The target was a DUF4844 domain-containing protein from Flavobacterium.

Target sequence: MPHKSIKEKLVQLRKEPKFTMPLSIYYPGLDNEMVRVELSKIIDRSIFEIYSKIEQGLDRLMLLDILHNTMEKFKCFHLNDNDFIYIRQYLNRIILIVEWDCNPDDLRNLI

Starting minibinder: MELTEEEKRRRRELAILANKASETLKKAAKILEELKEAGIDEKVYETLKKILDQMVQAAFNYFVEQDQ

The predicted pose of the binder on its target:
């Protein structure tokens, strides 16, 4: 039986640099470092919220609500289409990590 | 099976605390934004936001360490 936990995968995902230009061929990154840091915090807080609920039972409605609220926070910034594609890909990686316990039909409206 | 009753209790207590910490910090973040909308001084807002960000990071790091 695999002993690798959803929590370990979330910790690894949170450690990844976010919104960076030089490390991504498919995403040019953000020029404004203050904006990059603020957007990274949005994702990092969402990962913590999900992490904190794993042991007590993260249901699909909770996950969808968390990710929806996360997406709404990005709308306050002047982001282009490439930024939103990057954000959606990042949120989808979170869905894939926790989907071991989720019904895909409940998650389809988010992305 | 490697889970003792004592370890099960510890894990349940940590999970409850992690959820409480996350919800408390989320509420604090909402209150801070409400204060901003109510017109608090920008410097006070930025200071409180920095403190909140540090609290969120420290809390997460603590619970990750406890899970190891």
């Amino acid at each position: 039986m695999p002993h690798k936990s959803i929590k370990e995968k979330l910790v690894q995902l949170r450690k990844e640099p976010k919104f960076t230009m030089p490390l991504s061929i498919y995403y040019p990154g953000l020029d404004n470092e203050m904006v990059r840091v603020e957007l990274s915090k949005i994702i990092d807080r969402s990962i913590f919220e999900i992490y904190s609920k794993i042991e007590q039972g993260l249901d699909r409605l909770m996950l969808l609500d968390i990710l929806h609220n996360t997406m709404e926070k990005f709308k306050c910034f002047h982001l282009n289409d490439n930024d939103f594609i990057y954000i959606r890909q990042y949120l989808n990686r979170i869905i894939l990590i926790v989907e071991w316990d989720c019904n895909p039909d409940d998650l389809r409206n988010l992305i | 099976m490697e889970l003792t009753e004592e370890e099960k209790r510890r894990r349940r207590e940590l999970a409850i605390l992690a959820n409480k910490a996350s919800e408390t910090l989320k509420k604090a973040a909402k209150i801070l934004e409400e204060l901003k909308e109510a017109g608090i001084d920008e410097k006070v807002y930025e200071t409180l936001k920095k403190i909140l960000d540090q609290m969120v990071q420290a809390a997460f790091n603590y619970f990750v360490e406890q899970d190891q």

Every structure and outcome described here came from computational prediction, and none was measured.

## Mutant 1: V56Y

V56, on the binder's second helix, rested against target F48. With tyrosine in its place, predicted affinity was much higher, and this mutant became the current lead. Y56 kept the contact with F48 and also reached target R45, while binder D53 no longer sat close to the like charge of target E38. The larger ring probably covered surface that valine could not reach, and tyrosine suits both aromatic and arginine neighbors.

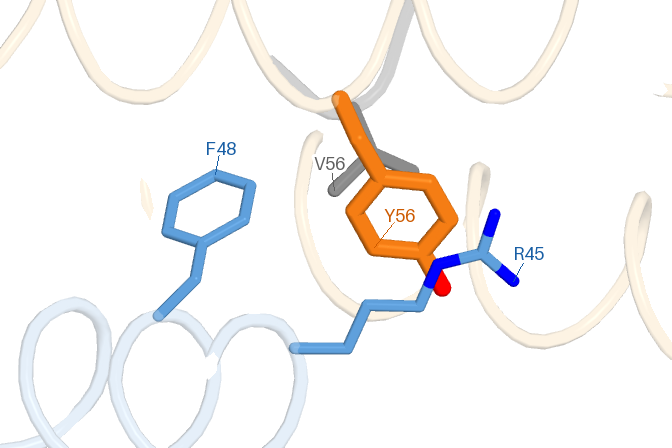
V56Y beside target R45 and F48, with the old side chain in gray, the new one in orange and target residues in blue. The close-ups each come from a single predicted structure, whose polar contacts are dashed; the text goes by what most predictions agree on, which may be fewer bonds.

## Mutant 2: A15Y

On the binder's first helix, A15 touched target E55. The swap to tyrosine was strongly disfavored by the calculation. Y15 hydrogen-bonded to target K7 and lay against K7, Y51, S52, E55 and Q56, but binder N19 lost its hydrogen bond to target K53. Despite the added contacts, the ring may have been too bulky for the helix to seat well.

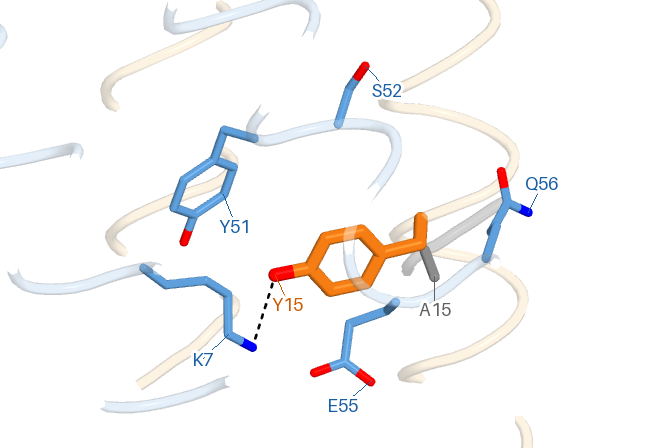
A15Y among target K7, Y51, S52, E55 and Q56.

## Mutant 3: N19Y

A turn further along, tyrosine replaced binder N19, which hydrogen-bonded to target K53 and Q56 in the current lead. The mutant ranked far lower. Y19 leaned on the same residues without those hydrogen bonds, and binder K26 came near the like charge of target K53. Packing was apparently a poor substitute for the amide's polar contacts.

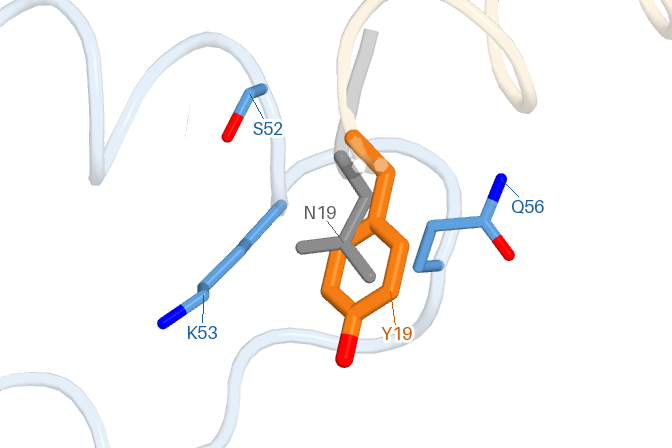
N19Y with target S52, K53 and Q56.

## Mutant 4: N19F

Phenylalanine then took the place of the same asparagine, the partner of target K53 and Q56. This was a much poorer predicted binder than the current lead. It could not be placed reliably on the target, so there were no new contacts to read, though a ring without polar groups could not have kept the amide's hydrogen bonds.

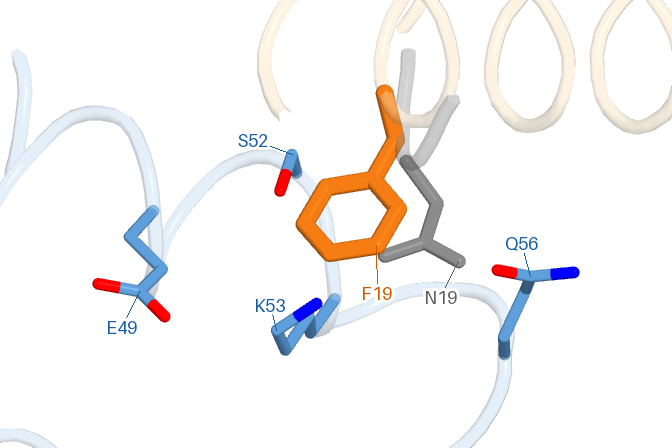
N19F laid onto the earlier design's pose, near target E49, S52, K53 and Q56.

## Mutant 5: N19Q

N19Q kept the amide that bonded to target K53 and Q56 but set it on a side chain one carbon longer. Predicted affinity was essentially unchanged, and the current lead kept its asparagine. Q19 still hydrogen-bonded to Q56, though not to K53. Set against the aromatic swaps, this suggested that a slim polar side chain mattered more than the K53 bond itself.

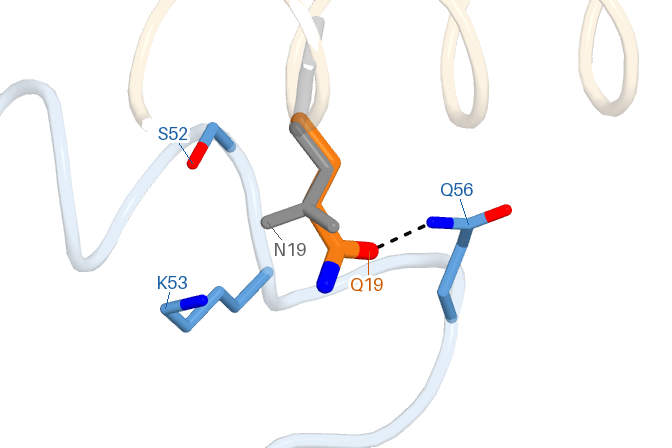
N19Q alongside target S52, K53 and Q56.

## Mutant 6: Q57M

Binder Q57, on the second helix, only grazed target R14 in the current lead. The calculation had no real preference between it and methionine, so the swap was not kept. M57 was just as marginal against R14, and binder D53 again came close to target E38. The hydrophobic side chain seemed to find little to bury itself against.

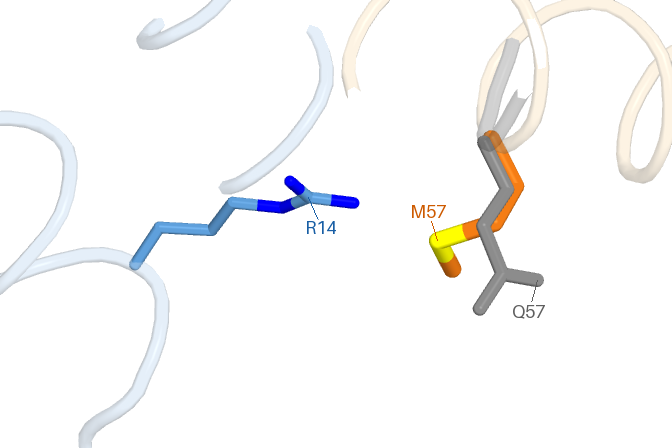
Q57M and target R14.

## Mutant 7: L52F

L52F enlarged a second-helix leucine that made only glancing contact with target R45. The mutant ranked lower than the current lead. F52 found no lasting contact with the target, and the like charges of binder D53 and target E38 were close again. That pairing had also appeared with Q57M at no evident cost, so the contacts did not explain the drop well.

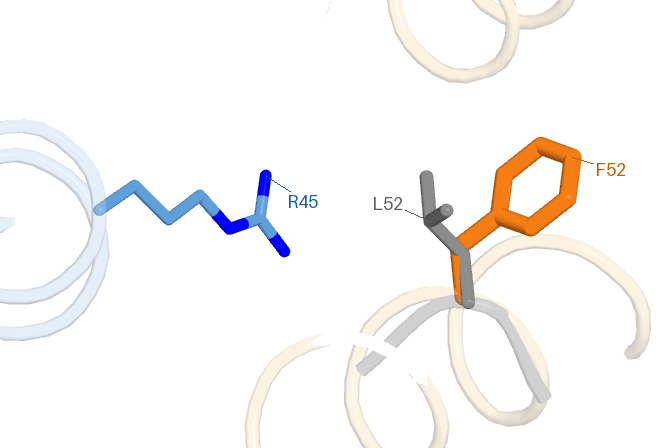
L52F shown with target R45.

## Mutant 8: K49F

K49, on the binder's second helix, formed a salt bridge with target E38. Swapping it for phenylalanine left predicted affinity about level, and the lysine stayed. F49 lay against target V37, E38 and K41. Binder K36 and Y45 picked up E38 through a salt bridge and a hydrogen bond respectively, and binder F60 reached target V11, but binder D53 lost its salt bridge to target R45. The gains and losses plausibly cancelled.

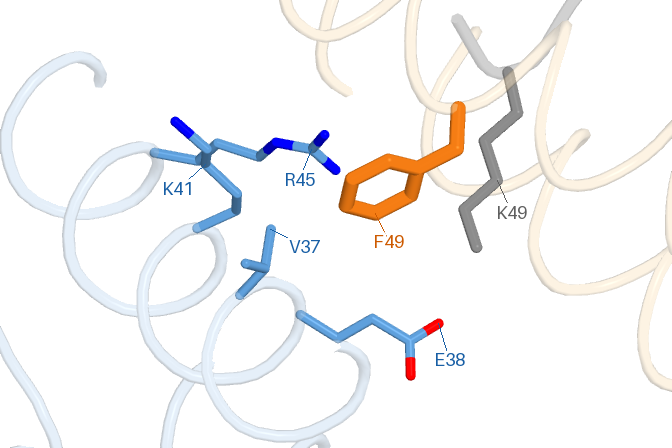
K49F with target V37, E38, K41 and R45.

## Mutant 9: D67Y

Near the binder's C-terminus, D67 made a salt bridge with target K7 and a hydrogen bond to target Y51. Tyrosine here was heavily disfavored by the calculation. No dependable binding arrangement emerged, and a reasonable guess is that the carboxylate had been tethering this end of the second helix in a way a large neutral ring could not.

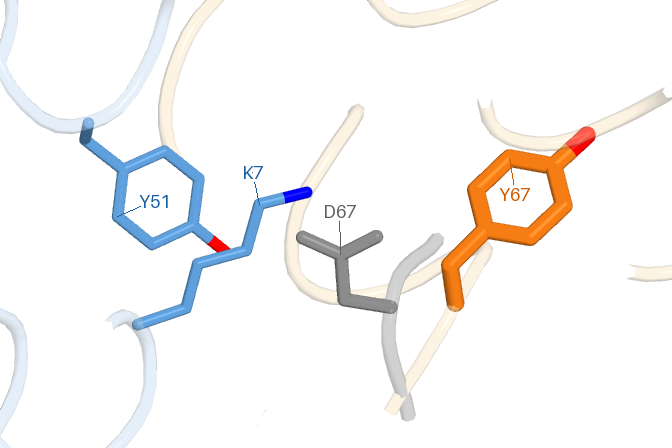
D67Y superimposed on the earlier design's pose, with target K7 and Y51.

## Mutant 10: E42P

E42P put proline near the start of the binder's second helix, where the glutamate had no persistent contact with the target. The mutant was a better predicted binder and became the current lead, now carrying V56Y/E42P. P42 did not engage the target either, so the contacts offered no explanation. Proline often suits the first turn of a helix, and it may have steadied the binder's own fold.

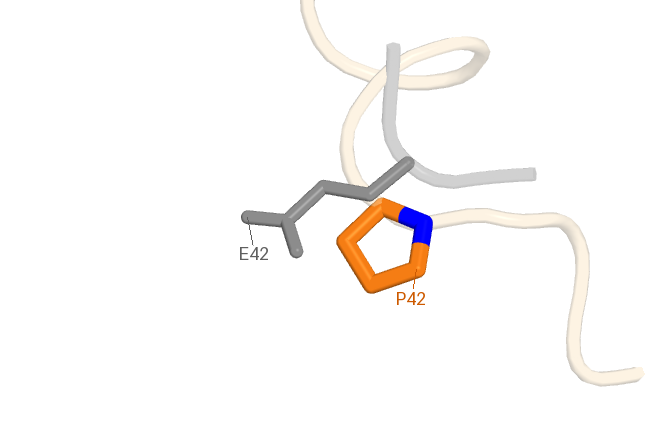
E42P, with no target residue near enough to be drawn.

## Mutant 11: A15Y

With P42 in place, binder A15 still touched target E55 and was again swapped for tyrosine. Predicted affinity was far lower than for the current lead. Y15 hydrogen-bonded to target K7 and pressed against Y51 and E55. This time binder N19 lost no hydrogen bond, which made bulk at a close-fitting position the likelier cause in both mutants.

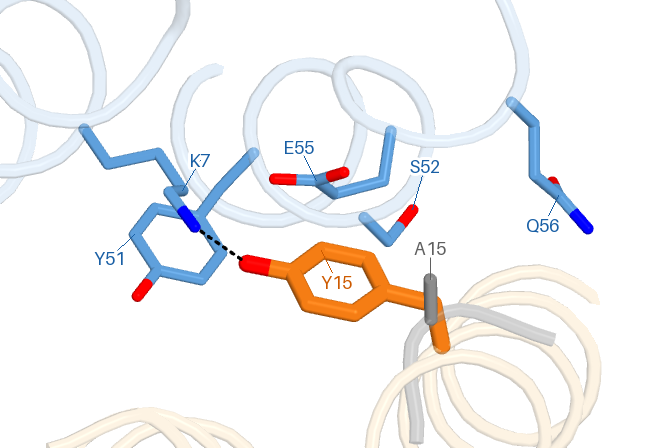
A15Y in the P42 background, with target K7, Y51, S52, E55 and Q56.

## Mutant 12: N19Y

In the current lead, binder N19 hydrogen-bonded to target K53 and Q56 and also nestled against Q56. Tyrosine in this background gave a much poorer predicted binder. As before, Y19 touched K53 and Q56 without hydrogen-bonding to either. No new like-charge contact appeared, pointing to the lost polar contacts or the ring's size as the probable trouble.

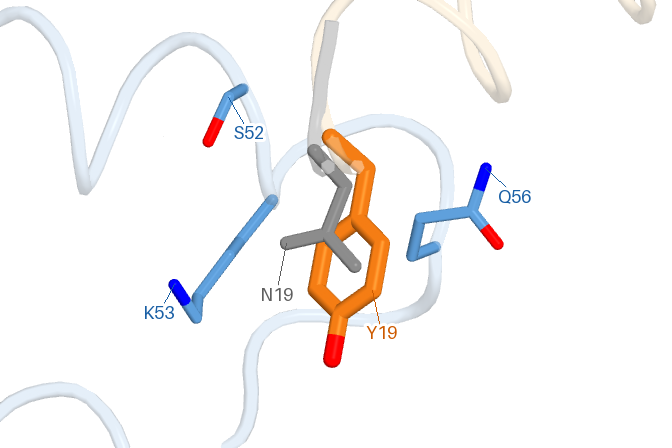
N19Y in the P42 background, beside target S52, K53 and Q56.

## Mutant 13: N19L

Leucine, nonpolar but close to asparagine in size, next replaced binder N19 opposite target K53 and Q56. The mutant ranked far lower than the current lead, and its position on the target was uncertain. Since the longer glutamine had been tolerated, size alone was an unlikely explanation. Every swap at this position fit a need for a hydrogen-bonding amide.

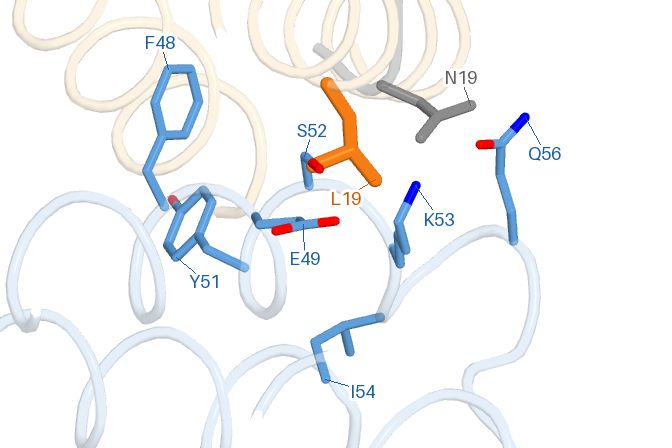
N19L laid onto the earlier design's pose, with target residues including S52, K53 and Q56.

## Mutant 14: F63L

Binder F63, on the second helix, sat against target F48. Predicted affinity was lower when it was trimmed to leucine. L63 still touched F48, and new contacts formed between binder L25 and target F48, binder F60 and target I47, and binder D67 and target K7. These may have reflected a small resettling that did not make up for losing the ring-to-ring contact.

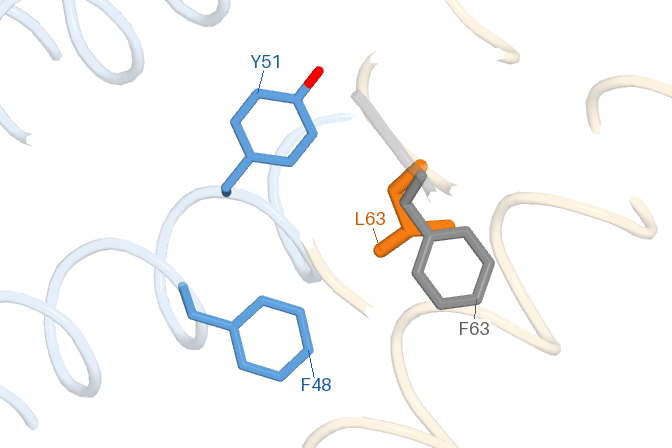
F63L next to target F48 and Y51.

## Mutant 15: D53P

Midway along the binder's second helix, D53 lay against target K41 and formed a salt bridge with target R45. The calculation strongly disfavored proline here and gave no trustworthy placement for the mutant. The swap removed the negative charge and probably also distorted the helix, since proline cannot donate a backbone hydrogen bond. This mutant could not separate the two effects.

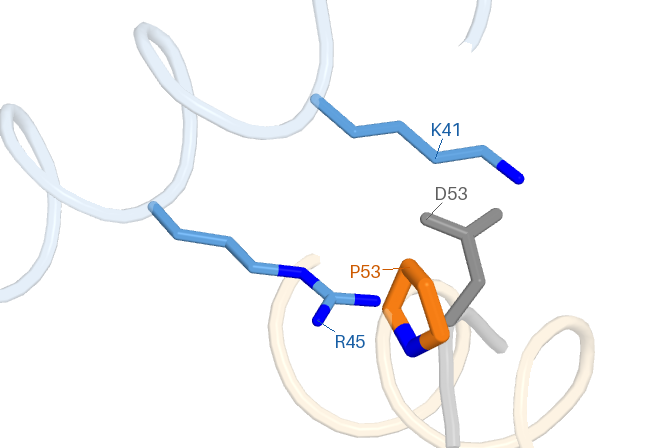
D53P overlaid on the earlier design's pose, near target K41 and R45.

## Mutant 16: L52F

Binder L52 still only brushed target R45 when phenylalanine was tried in the P42 background. The result ranked far lower than the current lead. F52 did settle against R45 this time. Because the swap was disfavored with or without that contact, the ring may have disturbed the binder's own packing, although the interface gave no clear answer.

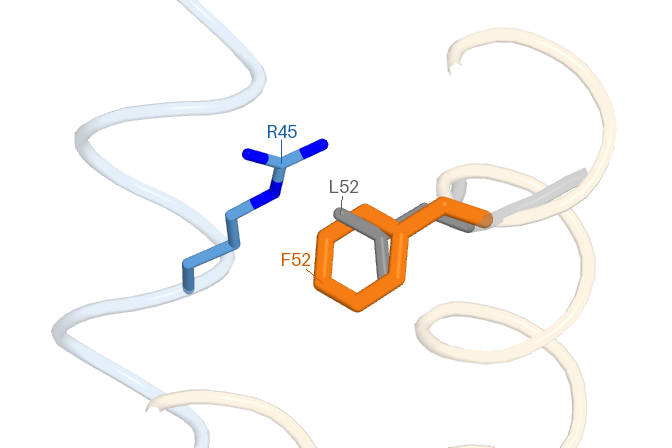
L52F in the P42 background, with target R45.

## Mutant 17: F60H

Binder F60, on the second helix, lay among target R14, F48 and Y51. With histidine there, predicted affinity was much lower, and the complex could not be modelled with confidence. A smaller, more polar ring was probably a poor match for a surface formed by aromatic rings and the long side chain of an arginine.

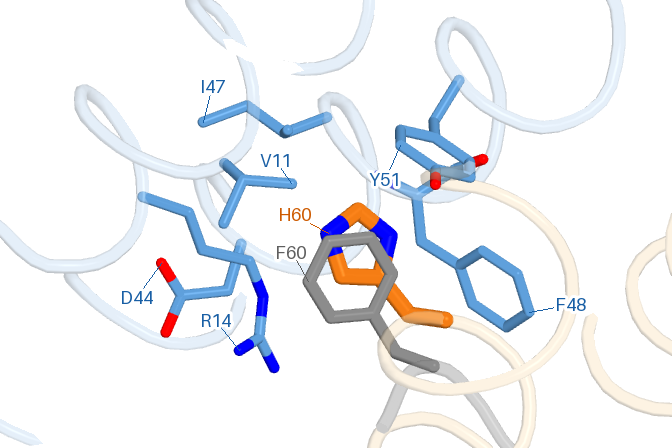
F60H laid onto the earlier design's pose, among target V11, R14, D44, I47, F48 and Y51.

## The final design and what the target wants

The best design overall was V56Y/E42P, a far better predicted binder than the starting sequence, with a confidently modelled interface.

Final sequence: MELTEEEKRRRRELAILANKASETLKKAAKILEELKEAGIDPKVYETLKKILDQMYQAAFNYFVEQDQ

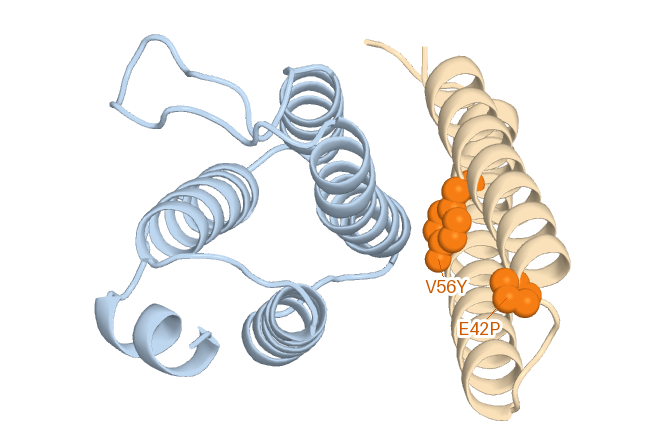
The whole final complex, with the target in pale blue, the binder in pale orange and the changed side chains, P42 and Y56, as orange spheres.

The predictions favored an aromatic cluster around target F48, supplied by binder Y56, F60 and F63, with the small S22 and A59 alongside. Tyrosine at 56 extended that cluster to target R45, whereas leucine at 63 and especially histidine at 60 were disfavored.

Around this center, the predictions favored matched polar groups: an amide at binder position 19 facing target K53 and Q56, and aspartate at 67 facing target K7 and Y51. Aspartate at 53, paired with target R45, was also preferred, though it was compared only with proline. Binder positions 49 and 57 were more forgiving, each accepting a hydrophobic swap without predicted gain.

The swaps to avoid, by these calculations, were large rings at binder positions 15 and 52, aromatic or nonpolar side chains at 19, and proline in mid-helix at 53, even though proline was favored at 42, off the interface. Extra contacts alone were a poor guide to predicted affinity, and the one favored interface swap added packing while leaving the polar partnerships intact.